Designing a minibinder for NADH:ubiquinone oxidoreductase intermediate-associated protein 30 domain-containing protein

The surface this binder covers is made mostly of loops, which offer hydrophobic side chains, an arginine and exposed backbone. It belongs to a Rhodobacterales protein containing the NADH:ubiquinone oxidoreductase intermediate-associated protein 30 domain.

Target sequence: MPVTLKSLLTIAMLLSATLSARGEPMLPETFSNHPETRWRVFTDTVMGGVSTGQLSFEREGATHFARLRGKVSTKNRGGFIQMQMKLDAPPEGARGVRIVMRGNDEDYFVHLRSRTMLLPWQYYQARFHATAGWTEVKLPFAAFTPSGGMLRAEPRAKDLKSIGVVAYGKEYDALIDVKEIGFY

Starting binder, 64 residues: DKEFERIEKKFGKGVSKNLKIVKDLVDKAGDKKFIKLLKDEMIIYLRNQKGISEDEIKEIMKVV

In silico complex, binder last:
């Protein structure tokens, strides 16, 4: 890809972020506009684990989606694969997370992190099940549990700084497609 | 320092790095309740790392 095309895509992303910063409601992520500039994948290799994970952005007809796949391994004290997006602005007024996804009949998690968290491993999480067909799941903030006792019992929308989709907790093959993720 | 090098070799870079973060906060804290919360958060983190026993957690927490 030529450098000029990447430069144009960066400018378009900056304009979109500027529009969001004008106080407009945060729109759901639909993966249709250069999602690779917003989403990162990482695994437990940052801690010495051996899980392998890939994040790709796919299209079926008019539907765009992210595909998170890999092998979750608990070897070397590991056991996770995650896709994560930083939020440009907190989703003020939101009551929960909405995700439209499909998967391989395994459980996955939404992770939320807040700018008020002091420790890098802290999160709120809610579990969901990914069946083979596209499914809408709404996870109210009351369904999230804090990672530990320093945190509020529920996340507050105004504090949120990132959202992630996580495969973790056991040895298994991860495969989950996400076509929409955001707040409601 | 030699304690964090030992922890890194035995338990990995992530454990050692996160232990340093907690130690730095504990060393600056003056409030006993806040120090307990920080140490409890580190213990929770360690319990979530597969393959670290309770005896090993006690060993690690001696650094803090």
């Amino acid at each position: 890809m030529p450098v000029t095309l990447k430069s144009l895509l960066t400018i378009a992303m900056l304009l979109s972020a500027t529009l969001s910063a004008r106080g407009e409601p945060m729109l759901p992520e639909t993966f249709s506009n250069h999602p690779e500039t917003r989403w990162r994948v990482f695994t437990d290799t940052v801690m010495g684990g051996v899980s392998t994970g890939q994040l790709s952005f796919e299209r079926e007809g008019a539907t765009h989606f992210a595909r998170l796949r890999g092998k979750v391994s608990t070897k070397n004290r590991g056991g996770f694969i995650q896709m994560q997006m930083k939020l440009d602005a907190p989703p003020e007024g939101a009551r929960g997370v909405r995700i439209v996804m499909r998967g391989n009949d395994e459980d996955y998690f939404v992770h939320l992190r807040s700018r008020t968290m002091l420790l890098p491993w802290q999160y709120y999480q809610a579990r969901f099940h990914a069946t083979a067909g596209w499914t809408e799941v709404k996870l109210p903030f009351a369904a999230f549990t804090p990672s530990g006792g320093m945190l509020r019992a529920e996340p507050r929308a105004k504090d949120l700084k990132s959202i992630g989709v996580v495969a973790y907790g056991k040895e298994y093959d991860a495969l989950i497609d996400v076509k929409e993720i955001g707040f409601y | 320092d030699k304690e964090f090098e030992r922890i890194e070799k035995k338990f990995g870079k992530g454990v050692s790095k996160n232990l340093k973060i907690v130690k730095d906060l504990v060393d600056k804290a003056g409030d006993k309740k806040f120090i307990k919360l920080l140490k409890d958060e580190m213990i929770i983190y360690l319990r979530n790392q597969k393959g670290i026993s309770e005896d090993e957690i006690k060993e690690i927490m001696k650094v803090v």

At the start, binder N18, V22, M42 and Y45 surround target W121, while binder I21, F34 and L38 meet target P120, L118 and M150, respectively. Each mutant is built on the current lead, the best design so far. All structures and outcomes here are computed, with no experiment behind them.

1. The mutant L38->E shows a large loss of predicted affinity. In binder helix 3, L38 rests against target M150, but with glutamate there the binder cannot be placed reliably. A charged group is probably a poor neighbour for this nonpolar methionine, and leucine stays.

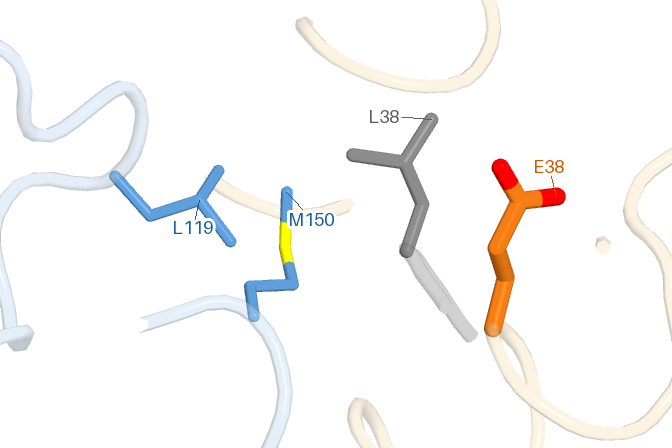
L38->E laid onto the earlier pose by target L119 and M150, with the old side chain gray, the new one orange and target residues blue. Throughout, dashed lines are the polar contacts of just the one model drawn; the text counts only contacts that most of the models share.

2. Relative to the current lead, D24->E is predicted to bind about the same. Neither acid makes lasting contact with the target from this helix 2 position, so the extra length seems to matter little. The lead is unchanged.

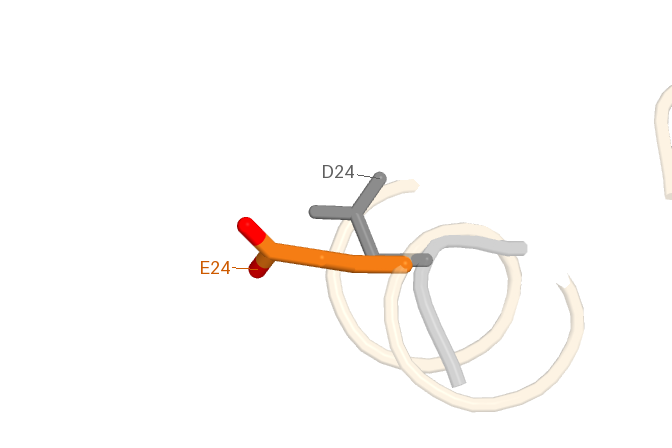
D24->E, with no target residue close enough to draw.

3. With F34->Y and E41->M built in, the binder is expected to be a far looser partner. Both sit in helix 3, where F34 touches target L118. Binder E41 lies against target L119, G148 and M150 and hydrogen-bonds to the backbone of G149 and M150, which a methionine side chain could not replicate. The mutant has no dependable modelled position and is dropped, although the blame cannot be divided between its mutations.

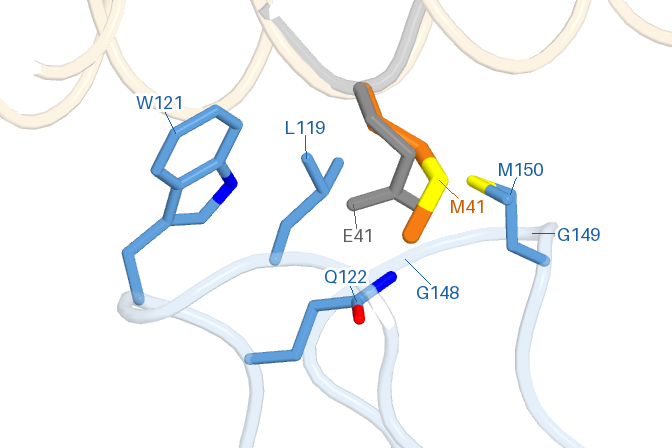
E41->M laid onto the earlier pose near target L119, G149 and M150.

4. The mutant combining V15->I and K50->Q gains predicted affinity. In helix 2, V15 has no stable contact, while the larger isoleucine just brushes target R77. In helix 3, glutamine keeps the lysine's contact with target T74. Extra reach or less positive charge near the arginine might help, but neither mutation is tested alone. Both enter the current lead.

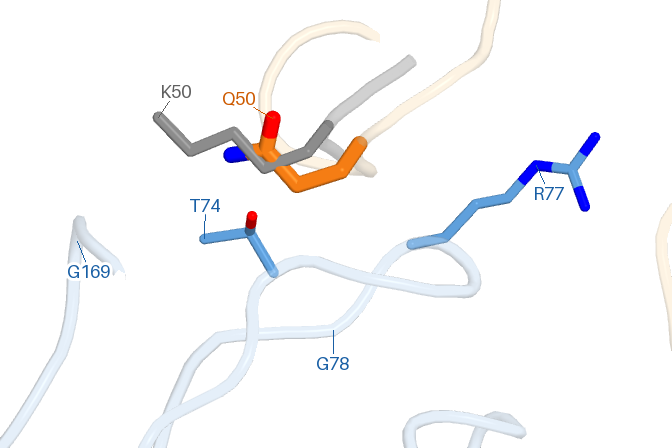
K50->Q beside target T74 and R77.

5. Compared with the current lead, D27->E has about the same modelled binding. This helix 2 residue keeps its charge and has no persistent target contact in either form. Aspartate is retained.

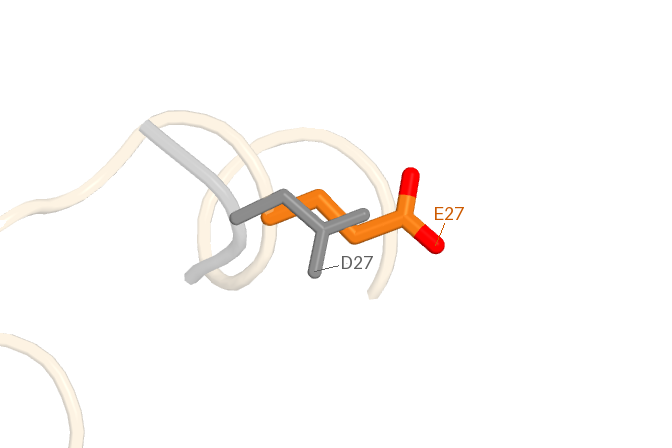
D27->E, with no target residue near enough to show.

6. Introducing E41->P makes the binder a much looser partner in the prediction. Proline still touches target L119 and M150 and makes a backbone hydrogen bond to W121, but the glutamate's bonds to target Q122 and the G149 and M150 backbone disappear. Binder L38 and Q50 also lose their contacts, and new ones with target R77 and G48 do not compensate. Proline lacks a polar side chain and may distort helix 3, and it is not kept.

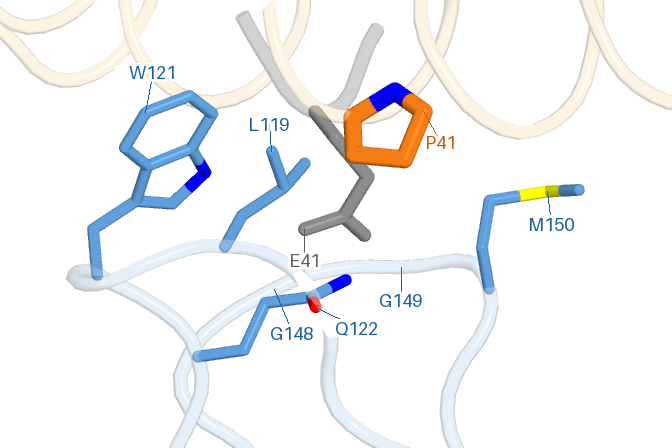
E41->P among target L119, W121, Q122 and M150.

7. The mutant Q50->S leaves predicted affinity about level. Glutamine touches target T74, whereas the shorter serine touches target R77, suggesting that the T74 contact is replaceable. The current lead keeps Q50.

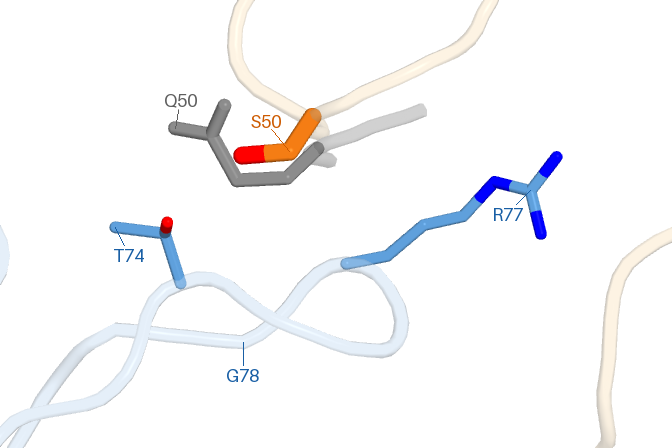
Q50->S near target T74, R77 and G78.

8. Against the current lead, E41->W is predicted to bind far worse. Glutamate hydrogen-bonds to both target Q122 and the loop carrying M150, while the tryptophan mutant yields no trustworthy complex. The bulky ring probably fits badly between these loops and cannot accept hydrogen bonds as a carboxylate does. Glutamate stays.

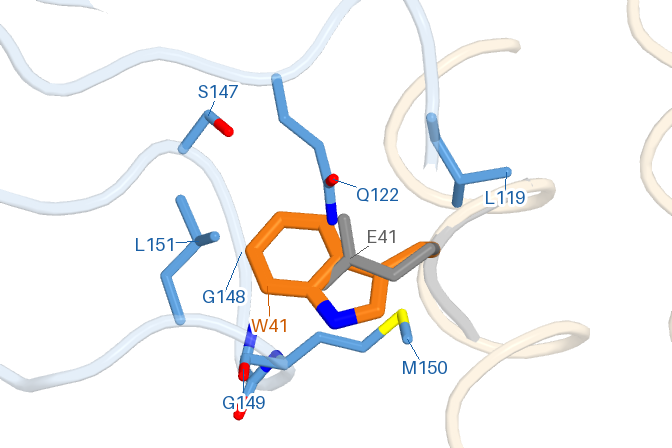
E41->W laid onto the earlier pose near target Q122, G149 and M150.

9. If N18->D is introduced, the target is expected to find the binder a far looser partner. Both residues lie against target W121 from helix 2, so the contacts do not explain the loss. One possibility is that a negative charge is costly to shield from water beside the aromatic ring. Asparagine remains.

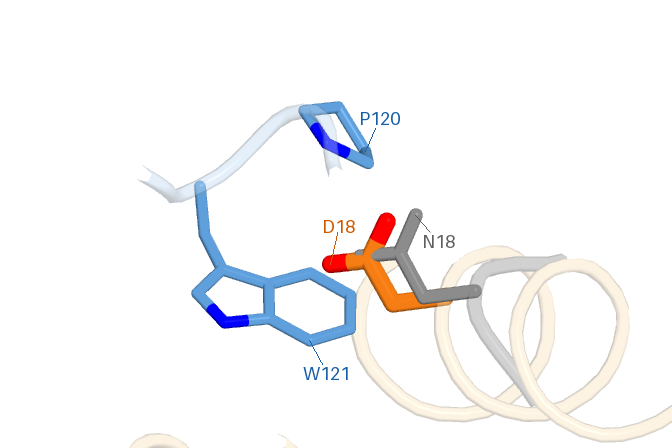
N18->D beside target P120 and W121.

10. The mutant I15->D loses predicted affinity. Where isoleucine only grazes target R77, aspartate forms a salt bridge, and the backbone of binder F11 gains a hydrogen bond to the same arginine. These contacts do not account for the result, though losing a hydrophobic residue might unsettle the binder's own packing. Isoleucine is kept.

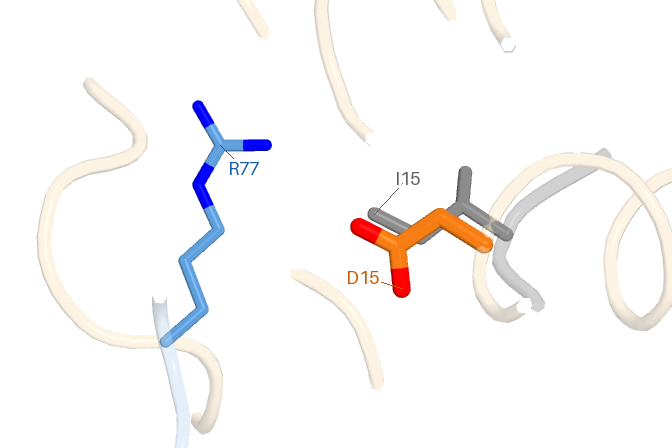
I15->D next to target R77.

11. Relative to the current lead, F11->I with E41->Y is computed to bind far worse. Binder F11, in helix 1, only skims target R77, while E41 hydrogen-bonds to target Q122, G149 and M150. No reliable arrangement emerges for the mutant, which is discarded. The tryptophan result casts suspicion on tyrosine at 41, but F11->I may contribute too.

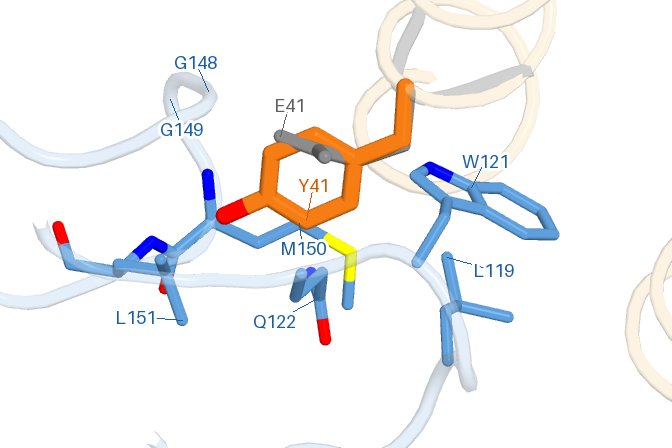
E41->Y laid onto the earlier pose near target W121, Q122 and M150.

12. Building in I44->E gives the target a tighter predicted partner. From helix 3, isoleucine lightly touches target S147, G148 and G149. Glutamate settles against G148 and hydrogen-bonds to the G149 backbone, while the backbone of binder F11 bonds to target R77. Glycines leave the main chain accessible, which plausibly suits a carboxylate better than a hydrocarbon. This mutant becomes the current lead.

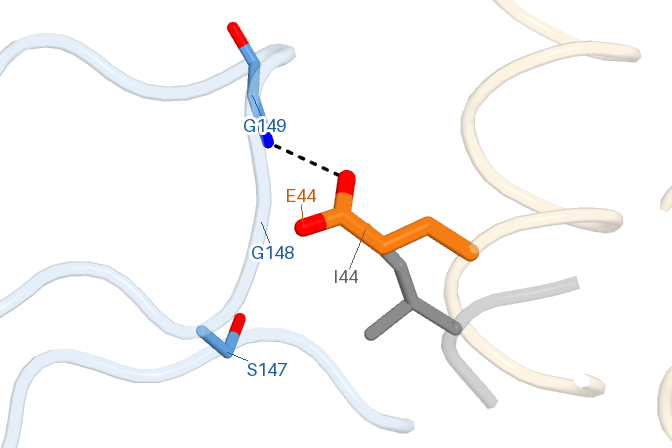
I44->E alongside target S147, G148 and G149.

13. The mutant pairing E41->S with Q49->W shows a loss of predicted affinity. Serine touches target M150 and hydrogen-bonds to W121, but gives up the bonds to Q122 and the M150 backbone, and binder L38 loses M150. Further along helix 3, Q49 scarcely reaches target R77, whereas tryptophan bonds to the target S147 backbone and meets Y168. The losses around 41 may outweigh these gains, but the effects are not separated, and neither mutation is kept.

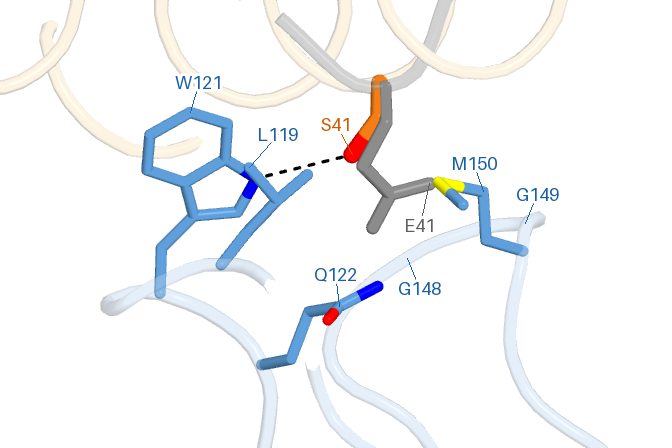
E41->S among target W121, Q122 and M150.

14. Compared with the current lead, I52->Y is predicted to bind better. This loop residue lies against target R77 before and after, and an aromatic ring may suit the arginine's flat, charged end. Elsewhere, binder E56 gains a salt bridge to R77, and binder Q49 bonds to the target W121 backbone and touches Y123. Meanwhile, binder F11 and G14 lose backbone bonds to target R77 and M47, and binder E44 leaves target G148. The benefit may therefore reflect a wider rearrangement. Y52 joins the current lead.

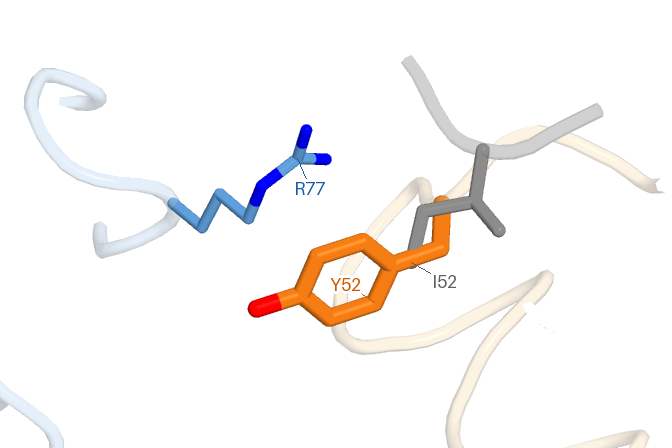
I52->Y beside target R77.

15. With D24->E and E41->D installed, the binder is expected to be an essentially unchanged partner. Position 24 still has no regular contact. Aspartate at 41 loses the bond to the target M150 backbone, but keeps one to Q122 and adds one to W121, so a shorter acid appears workable. The lead stands.

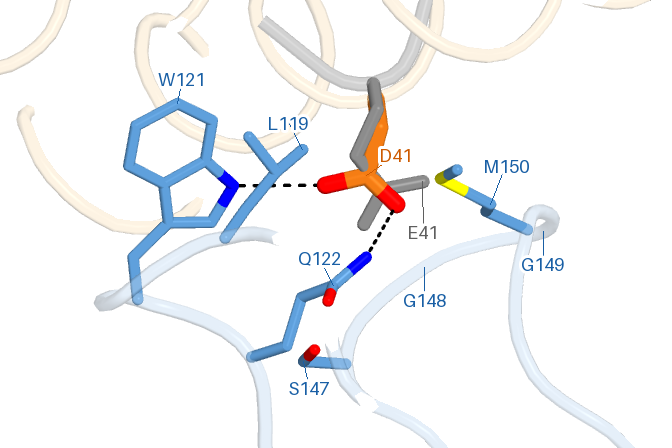
E41->D in the double mutant, near target W121, Q122 and M150.

16. The mutant E41->D alone also leaves predicted affinity about level. Aspartate again touches target L119 and M150 and hydrogen-bonds to W121 and Q122. This suggests that having a carboxylate here matters more than the glutamate's particular bond to the M150 backbone. The current lead retains E41.

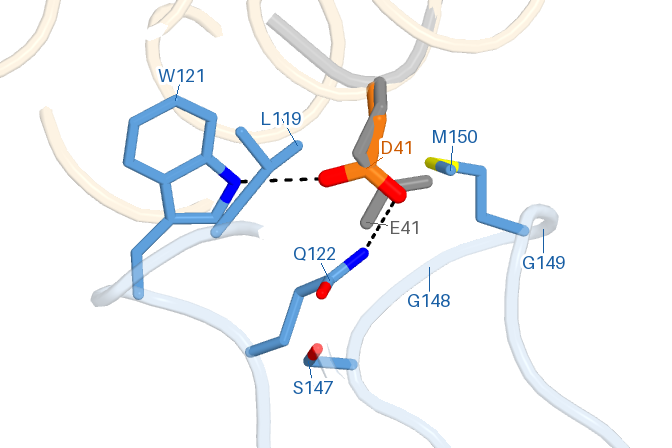
E41->D alone, near target L119, W121, Q122 and M150.

17. Relative to the current lead, E3->N is modelled to bind about the same. Neither residue engages the target consistently from helix 1, which probably explains why the charge is dispensable. The mutation is not carried forward.

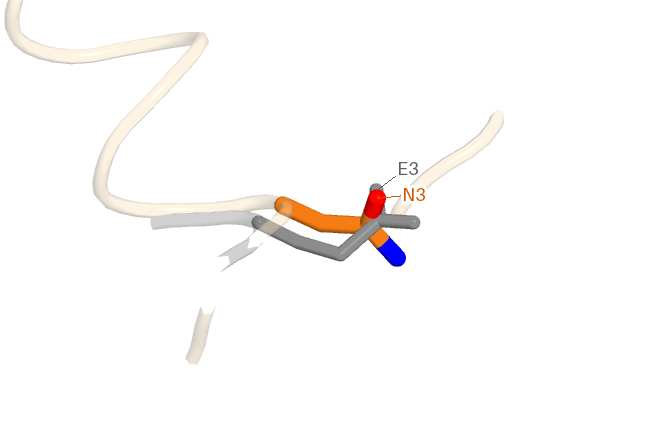
E3->N, with no target residue close enough to appear.

The best design is mutant 14, which carries V15->I, I44->E, K50->Q and I52->Y. It is predicted to bind far better than the start, and its interface is modelled with confidence.

Final sequence: DKEFERIEKKFGKGISKNLKIVKDLVDKAGDKKFIKLLKDEMIEYLRNQQGYSEDEIKEIMKVV

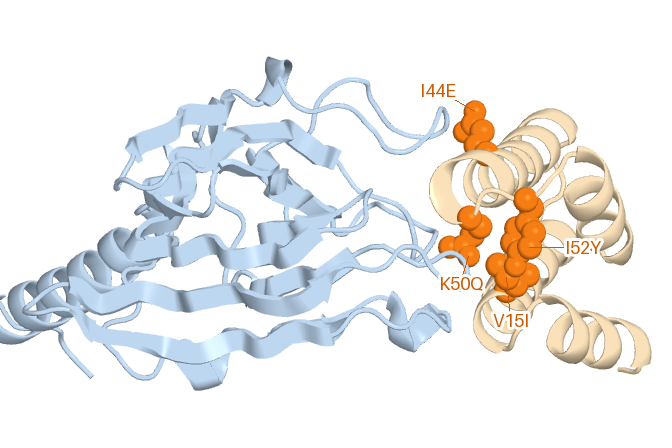
The final complex, with the target pale blue, the binder pale orange and side chains that differ from the start as orange spheres.

The predictions favor an uncharged, largely hydrophobic face against the target's nonpolar loop residues. Binder N18, V22, M42 and Y45 gather around target W121, with binder I21 on P120, F34 on L118 and L38 on M150. Of these, only 18 and 38 are mutated alone, and an acid at either is very costly.

Beside that face, they favor carboxylates: glutamate or aspartate at binder 41, reaching target Q122, and glutamate at binder 44, reaching the target G149 backbone. At target R77 they favor a tyrosine at binder 52, accompanied by a salt bridge from binder E56 in helix 4. Binder I15 and Q50 help as a pair, and serine serves about equally at 50.

The conservative changes at binder 3, 24 and 27 offer no predicted gain. The choices to avoid are acids at 15, 18 and 38, even where a salt bridge results, and proline or tryptophan at 41, a position where every mutant lacking the carboxylate is predicted to bind worse.